A lone tryptophan, set in a glutamate-rich helix and followed by an arginine, is the most distinctive residue of this site on Ferredoxin-1. The binder is an antibody Fv. Nothing here is measured: structures and outcomes alike are computational predictions.

Target sequence: MKVIINGKEFDIPKGVRFGELSHEIEKAGIEFGCTDGQCGVCVARVIKGMECLNEPSEEEEETLWRVGAVDEDQRLTCQLVIEKEDCDEIVIESED

Starting design: VH: EVQLVESGGGVVQPGGSLRLSCAASGFTFSTAPMSWIRQAPGKGLEWVSGIDRGNRFIYYRDSVKGRFTISRDNSRKTLYLQMNSLRAEDTAVYYCARYTVMPDGVVVLEYWGQGTTVTVSS VL: DIVMTQTPLSLPVTPGEPASISCRSNQDLSDIDDKKHLEWYLQKPGQSPRLLIYKVSNRFSGVPDRFSGSGAGTDFTLRISRVEAEDVGVYYCMQGGRFPHTFGQGTKVDIK

In silico complex, binder last:
């Protein structure tokens, strides 16, 4: 599925956790400290396509709350998984 | 000015139910995470439950999980706590509180209501 | 759950003298992250709690500079350099790094 991260296009399969692709996604400008959702470094905004992504786990939400990333469009990039492919695209942008 | 006003407290028998309300004003309610904190008579503060801005992510302390339900109605600017299967140990003043994101990235309980009293006695 | 333990639980003070309150966690709070999720709250008689200190040592807006926080790891301290009569009440530490957020038992500060 088409995923645009900081303006760079990726083709990411359904069911693949974005943290497993951290080396590729870092090239688009998302920092990863850990990939297990504990550190909160990979916070980003889902501009488009949230309905095609997994719901945040309680662990992800706890980390988001802990780091002050409490806006509805904020997610840990490393925890994202595509669960539906009926979106045109997913658009993700790093925090300013 | 930010204001939080709790209501719905009262006296109820064990096994009974109550619904607490917290009316909010003076801020954009839909953007703030909220919590219920309680204080038993003569005891300390106890965090009970929290809810995000979107009514999507909800946490409970273990002793109330399955019995209490936190919710929010952003259009009415109101936080709720539905309390079922009440026990004597749930007797407390219940505070509504609003989280605030500080500039340095931590989230704190900045605003508290005056509390509403729940008494569970036979 | 992270357990916060305060000592002393009761602290009679003479106005003008310093006071210190200890808060210990059963888990190292730095293991959560580097944000220092340790706060102090004051509940004055008949009032709701109010925030005094966040991030271990940061005074919240409007809090007098006689209040200071310090500590790391599992051990944290609130210090009042010169206690005033208006400082009476119950002081709580709280960790906000892991759910459930947890408070210490409270320290009741009273005038002798």
């Amino acid at each position: 599925m088409k995923v645009i991260i900081n303006g760079k296009e990726f083709d990411i399969p359904k069911g693949v956790r974005f943290g497993e692709l951290s080396h590729e996604i870092e090239k688009a400008g998302i920092e990863f400290g850990c990939t297990d959702g504990q550190c909160g470094v990979c916070v980003a905004r889902v501009i488009k396509g949230m309905e095609c992504l997994n719901e945040p786990s309680e662990e992800e939400e706890e980390t988001l709350w802990r780091v002050g990333a409490v806006d509805e469009d904020q997610r840990l990039t490393c925890q994202l998984v595509i669960e539906k492919e009926d979106c045109d695209e997913i658009v993700i942008e790093s925090e300013d | 000015e930010v204001q939080l006003v709790e209501s719905g407290g009262g006296v109820v028998q064990p096994g009974g139910s109550l619904r607490l309300s917290c009316a909010a004003s003076g801020f954009t309610f839909s953007t703030a995470p909220m919590s219920w904190i309680r204080q038993a008579p003569g005891k300390g503060l106890e965090w009970v439950s929290g809810i995000d801005r979107g009514n999507r992510f909800i946490y409970y302390r273990d002793s109330v999980k399955g019995r209490f339900t936190i919710s929010r109605d952003n259009s009415r600017k109101t936080l709720y706590l539905q309390m079922n299967s009440l026990r004597a140990e749930d007797t407390a003043v219940y505070y509504c509180a609003r989280y605030t994101v500080m500039p340095d990235g931590v989230v704190v309980l900045e605003y508290w209501g005056q509390g509403t009293t729940v008494t569970v006695s036979s | 759950d992270i357990v916060m333990t305060q000592t002393p639980l009761s602290l009679p003070v003479t106005p003008g003298e310093p006071a210190s309150i200890s808060c210990r966690s059963n888990q190292d709070l730095s293991d959560i992250d580097d944000k220092k999720h340790l706060e102090w709250y004051l509940q004055k008689p008949g009032q709701s709690p109010r925030l005094l200190i966040y991030k271990v040592s940061n005074r919240f807006s409007g809090v007098p500079d006689r209040f200071s926080g310090s500590g790391a790891g599992t051990d944290f301290t609130l210090r009042i350099s010169r206690v005033e009569a208006e400082d009476v009440g119950v002081y709580y530490c709280m960790q906000g790094g892991r759910f459930p957020h947890t408070f210490g038992q409270g320290t009741k500060v009273d005038i002798k």

Binder residues carry the prefix H: (heavy chain) or L: (light chain), and target residues have no prefix. Numbering is sequential along each chain. Each step is made on, and compared with, the current lead. At first this is the starting design, which has no reliable placement on the target.

Step 1 combines H:R53Y in CDR-H2 with H:Y99K and H:G105N in CDR-H3, and the variant scores below the starting design. Neither has a dependable binding mode, so contacts cannot explain the difference. The substitutions are dropped.

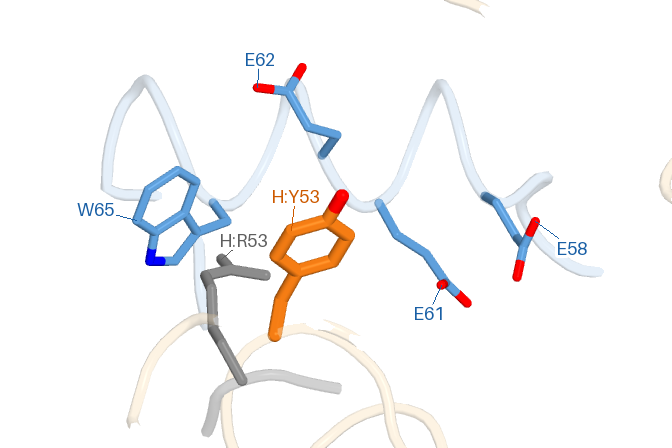
H:R53Y near E58, E61, E62 and W65, with the old binder laid onto the new pose, the old side chain gray, the new one orange and target residues blue. Here and below, any dashes link polar atoms that lie close in one sampled model; the discussion ignores those that don't recur across predictions.

In step 2, H:G54Y in CDR-H2 is computed to be favorable. The Fv now adopts a defined position, with the tyrosine resting against the target loop residue E72. An aromatic ring offers packing surface that glycine lacks, which may help to settle the binder. This variant becomes the current lead.

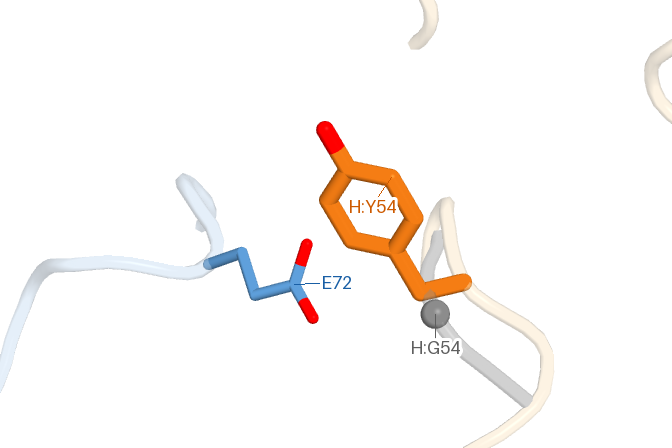
H:G54Y with target residue E72.

Step 3 introduces L:R98H in CDR-L3, and predicted affinity decreases. The arginine lies close to the similarly charged R66, so a mostly neutral histidine should ease repulsion, yet the binding mode becomes uncertain. The contacts do not explain this, and the lead is unchanged.

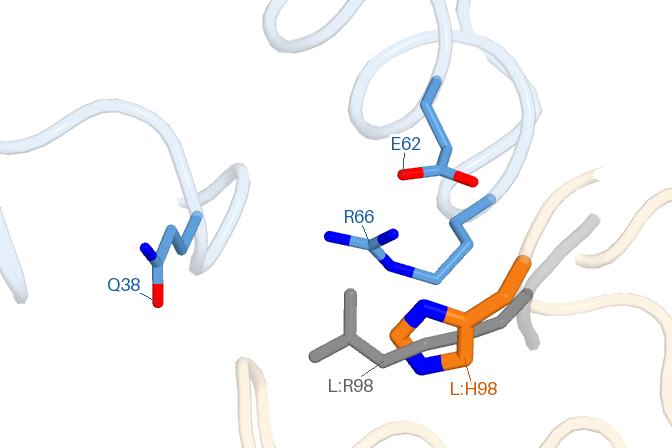
L:R98H with target residues Q38, E62 and R66.

H:D52M, made in CDR-H2 in step 4, is predicted to stabilize the complex. Aspartate only grazes W65, whereas methionine packs against it, and a flexible nonpolar side chain probably suits the indole better than a carboxylate does. The neighboring H:R53 exchanges its salt bridge to D71 for one to E61, lies against L64 and hydrogen-bonds to the D71 backbone. Packing of H:V101 on G68 and of L:I32 on R66 is lost. The substitution is carried forward.

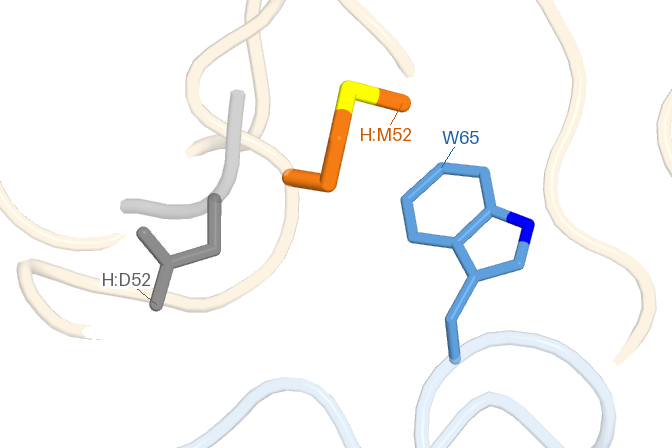
H:D52M with target residue W65.

Step 5 pairs H:Y54G with H:F57L, both in CDR-H2, and predicted affinity is essentially unchanged. Glycine gives up the packing against E72 and only brushes that residue and V70. Leucine keeps the phenylalanine's contact with E61 but not with E62. The tyrosine may matter less now that H:M52 is present, or the two effects may cancel. The lead keeps both aromatic residues.

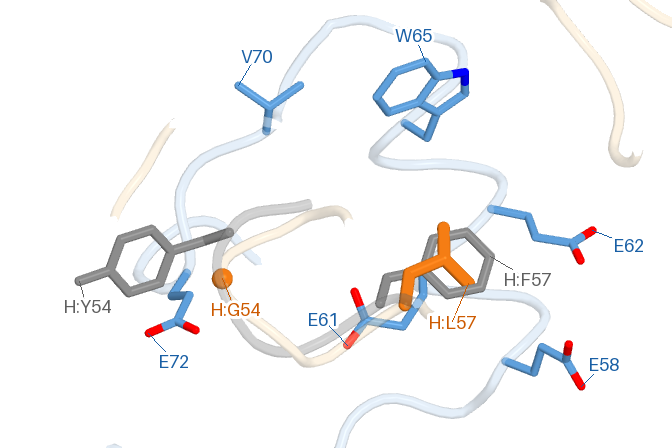
H:Y54G and H:F57L with target residues E58, E61, E62, W65, V70 and E72.

With H:Y99D in CDR-H3, step 6 gives a lower predicted affinity. Tyrosine lies against W65, which the short, charged aspartate hardly reaches. H:R53 also loses its contact with L64 and its hydrogen bonds to the backbone of D71 and Q74. New packing by H:M52 on L64, H:R53 on D71 and H:Y59 on E62 apparently does not compensate, and the tyrosine is retained.

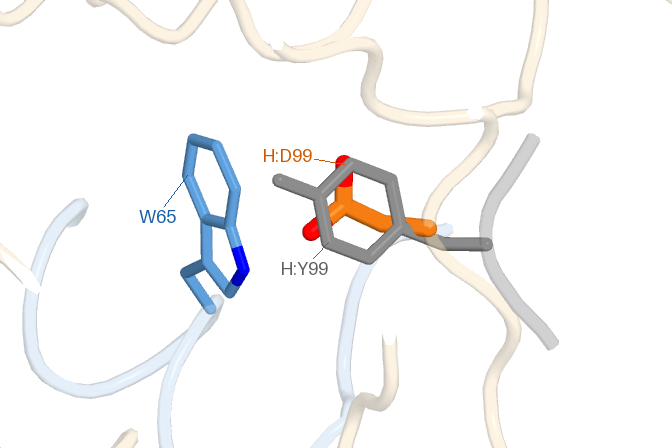
H:Y99D with target residue W65.

Step 7 makes L:H101K in CDR-L3, which is predicted to destabilize the complex severely. The histidine contacts W65, and with lysine the Fv can no longer be placed with confidence. A flat, largely neutral ring is probably a better neighbor for the indole than a flexible chain whose charge needs water. The variant is discarded.

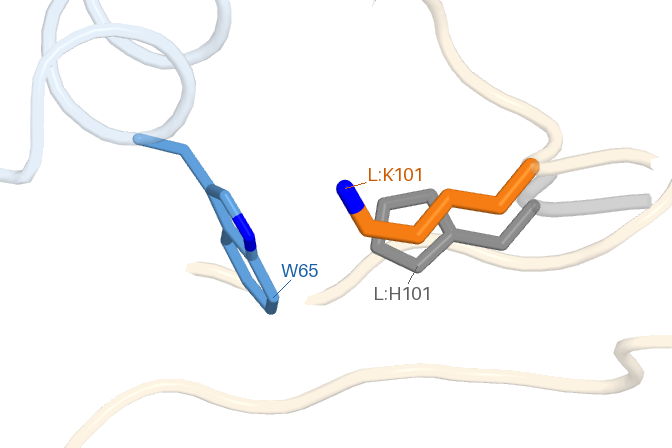
L:H101K with target residue W65.

In step 8, H:G105M in CDR-H3 scores about level with the current lead. The main-chain hydrogen bond to G68 persists, and methionine adds packing against that residue. Elsewhere H:R56 meets M50 and the L:F99 backbone bonds to E62, while contacts of H:F57 with E62, H:V101 with V70 and L:K35 with V67 disappear. Gains and losses seem to balance, and methionine is not adopted.

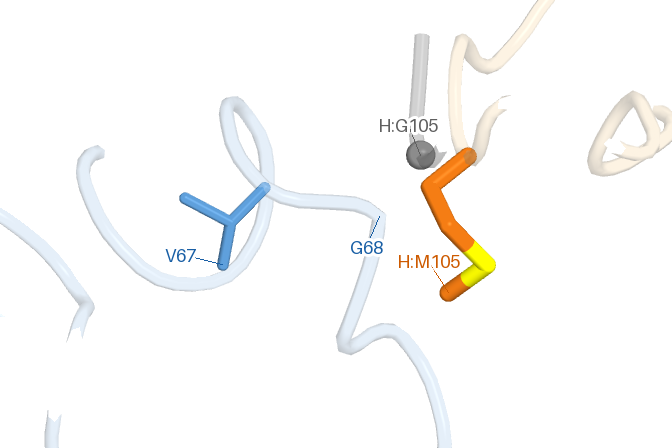
H:G105M with target residues V67 and G68.

Step 9 combines H:R53G, H:F57K and H:G105D, a set computed to be unfavorable. Glycine forfeits everything the arginine supplies: the E61 salt bridge, packing against L64 and V70, and hydrogen bonds to the D71 and Q74 backbone. H:K57 touches E58 and E61 in place of E61 and E62, and H:D105 keeps the bond to G68. H:R56 also loses its E55 salt bridge and P56 contact, and H:V101 leaves V70. Removal of the arginine is a plausible main cause, although it is not tested alone. The lead stands.

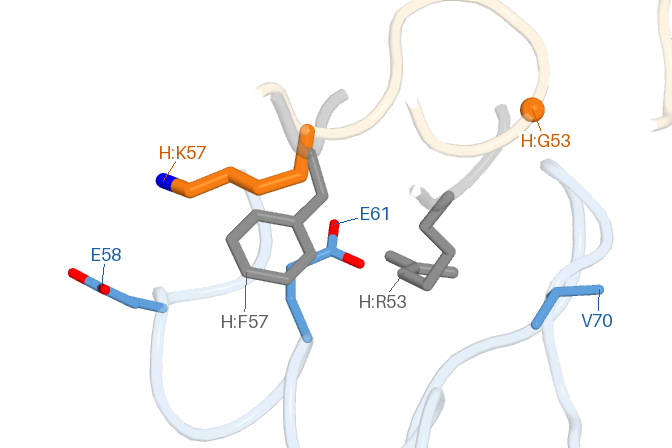
H:R53G and H:F57K near E58, E61 and V70, with the old binder laid onto the new pose.

Step 10 tests H:Y54K, and predicted affinity decreases sharply. The tyrosine's contact with E72 gives way to an unresolved binding mode, even though lysine could in principle pair with that glutamate. Since glycine is tolerated here in step 5, loss of the ring is unlikely to be the whole explanation. Another positive charge between H:R53 and H:R56 may be poorly accommodated. Tyrosine stays.

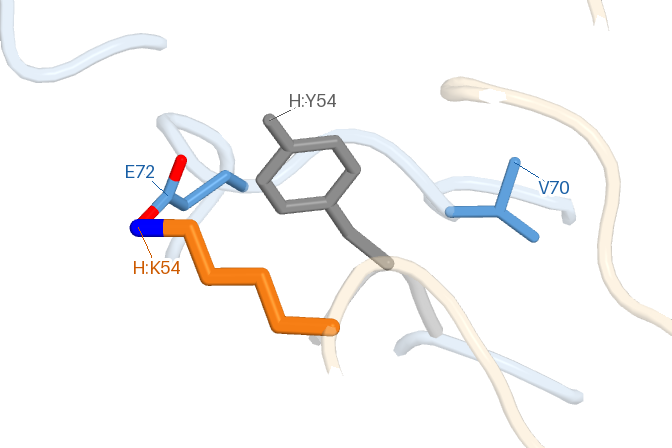
H:Y54K near V70 and E72, with the variant laid onto the earlier design's pose.

The CDR-H3 pair of step 11, H:Y99K and H:V107S, scores far below the current lead. Both original residues pack against W65, and the variant has no reliable placement. Putting charged and polar groups in their place presumably disrupts the nonpolar enclosure of the indole, though their separate shares are unknown. Neither is kept.

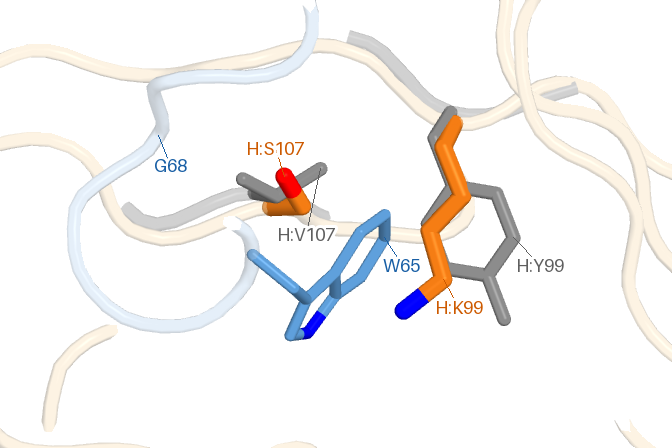
H:Y99K and H:V107S near W65 and G68, with the variant laid onto the earlier design's pose.

Step 12 makes L:R98L, and predicted affinity increases. Leucine has no persistent contact with the target, but the positive charge beside R66 is gone, and the backbone of the adjacent L:G97 now hydrogen-bonds to R66. Relief of repulsion may contribute. Histidine should also offer that relief in step 3, however, so side-chain character or the intervening H:D52M probably matters too. Leucine enters the lead.

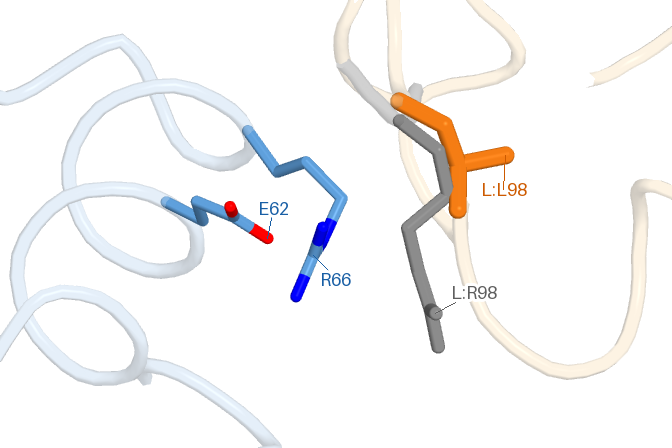
L:R98L with target residues E62 and R66.

In step 13, H:G105N, L:D33N and L:L98H are together predicted to stabilize the complex. H:N105 preserves the main-chain bond to G68. In CDR-L1, L:N33 hydrogen-bonds to the C39 backbone, where the aspartate rested against R66, and L:H98 makes a hydrogen bond to E62 that a leucine side chain cannot. H:R53 and L:H37 gain bonds to the backbone of E72 and R66, respectively, and L:F99 meets E61. The H:R56 salt bridge to E55 and the H:F57 contact with E62 are lost.

The added hydrogen bonds may underlie the gain, but no single substitution can be credited. Given step 3, L:H98 either depends on its surroundings or is offset by the other changes. All three pass into the lead.

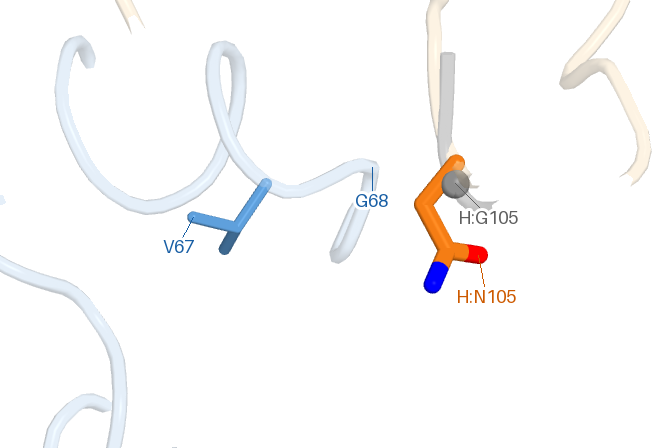
H:G105N with target residues V67 and G68.

H:N55D in CDR-H2, the substitution of step 14, is computed to be unfavorable. Asparagine lightly touches E72, whereas aspartate holds no lasting contact. H:R53 loses its bond to the E72 backbone, H:R56 its packing on E72 and L:F99 its contact with E61, while H:F57 gains P56. Because the two side chains are nearly the same size, repulsion from the acidic target loop is the likely cause. Asparagine is retained.

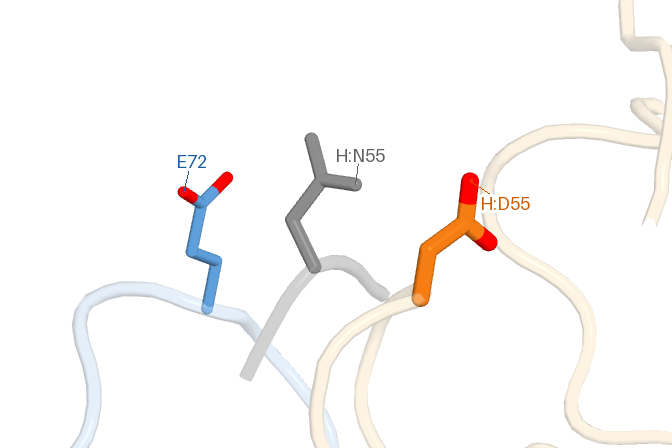
H:N55D with target residue E72.

Step 15 brings together H:R53Y, H:F57K and L:F99E, and predicted affinity is much lower. In the lead, all three positions contact E61, H:R53 also holds the target loop backbone, and L:F99 lies against E62 and W65. The variant has no well-defined binding mode. Tyrosine cannot form the salt bridge, and glutamate would put a negative charge beside E61 and E62, so either could contribute. The set is rejected.

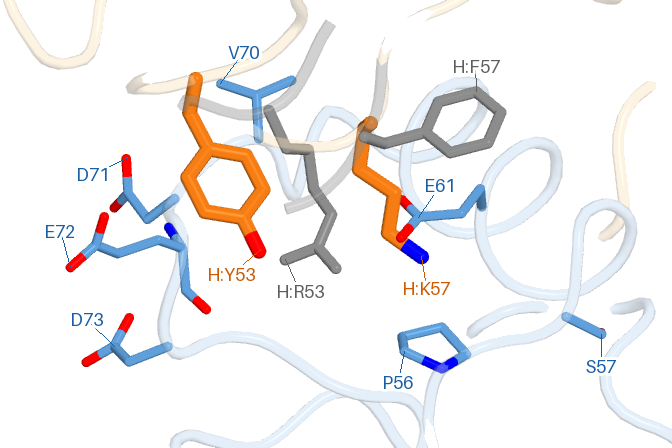
H:R53Y and H:F57K near P56, E61, V70, D71 and E72, with the variant laid onto the earlier design's pose.

Step 16 alters CDR-L3 with L:G97D, L:F99Y and L:H101Y, a combination computed to be strongly unfavorable. The glycine's backbone bonds to R66 and both original rings contact W65, but after substitution the position of the Fv is uncertain. Keeping aromatic residues is evidently not sufficient. The larger tyrosines may crowd the indole, or aspartate may disturb a loop shape that glycine permits. The current lead remains.

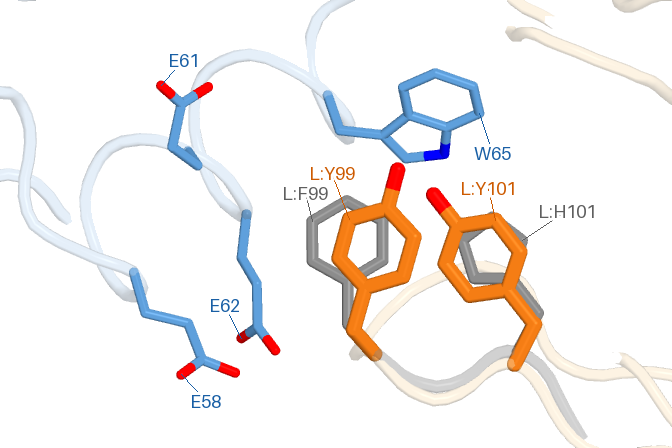
L:F99Y and L:H101Y near E58, E61, E62 and W65, with the variant laid onto the earlier design's pose.

In step 17, the CDR-L1 pair L:D34G and L:K35T scores above the current lead. Neither position has a sustained target contact before or after, so direct contacts do not account for the gain. An effect on the conformation of the loop, which lies against Q38, C39 and R66, is possible. Both substitutions are kept.

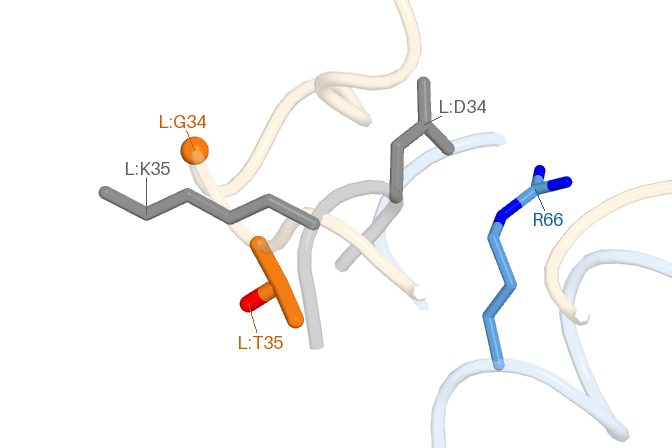
L:D34G and L:K35T with target residue R66.

The product of step 17 is the best design overall. It scores far above the start, and its interface is predicted with confidence. Its net substitutions are H:D52M, H:G54Y, H:G105N, L:D33N, L:D34G, L:K35T and L:R98H.

Final design: VH: EVQLVESGGGVVQPGGSLRLSCAASGFTFSTAPMSWIRQAPGKGLEWVSGIMRYNRFIYYRDSVKGRFTISRDNSRKTLYLQMNSLRAEDTAVYYCARYTVMPDNVVVLEYWGQGTTVTVSS VL: DIVMTQTPLSLPVTPGEPASISCRSNQDLSDINGTKHLEWYLQKPGQSPRLLIYKVSNRFSGVPDRFSGSGAGTDFTLRISRVEAEDVGVYYCMQGGHFPHTFGQGTKVDIK

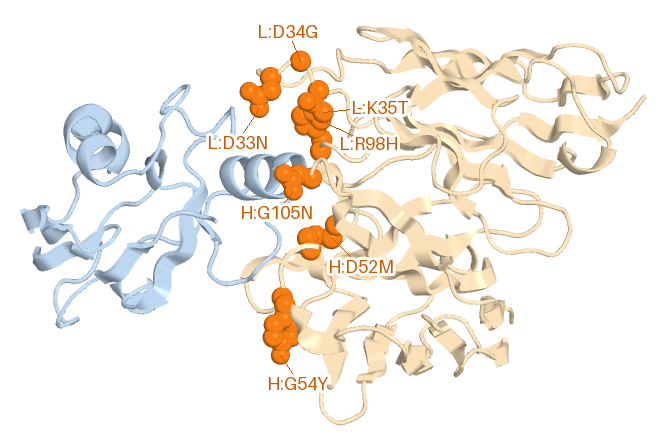
The final complex, with the target pale blue, the binder pale orange and side chains that differ from the start shown as orange spheres.

The predictions favor, first, a close-fitting, uncharged enclosure for W65, formed by H:P33, H:M52, H:Y99, H:V107, L:F99 and L:H101. Methionine is preferred to aspartate at H:52, and every variant that puts a charge into this enclosure scores lower, as does the one combining tyrosines at L:99 and L:101 with L:G97D.

On the acidic side of the site they favor arginine at H:53, which pairs with E61, lies along L64 and V70, and reaches the backbone of D71 and Q74. A neutral amide suits H:55, which finally hydrogen-bonds to E72. H:Y54 helps early but is not among the final contacts. H:105 bonds to G68 through its main chain and appears tolerant of different side chains.

Around R66 they favor neutral hydrogen-bonding groups: the L:G97 backbone and L:H37 engage that residue, while L:N33 bonds to the C39 backbone and L:H98 to E62. The choices to avoid are charge around W65, arginine at L:98 beside R66, aspartate at H:55 beside E72, and lysine at H:54. Although the target is acidic, no variant that introduces a lysine has a higher predicted affinity.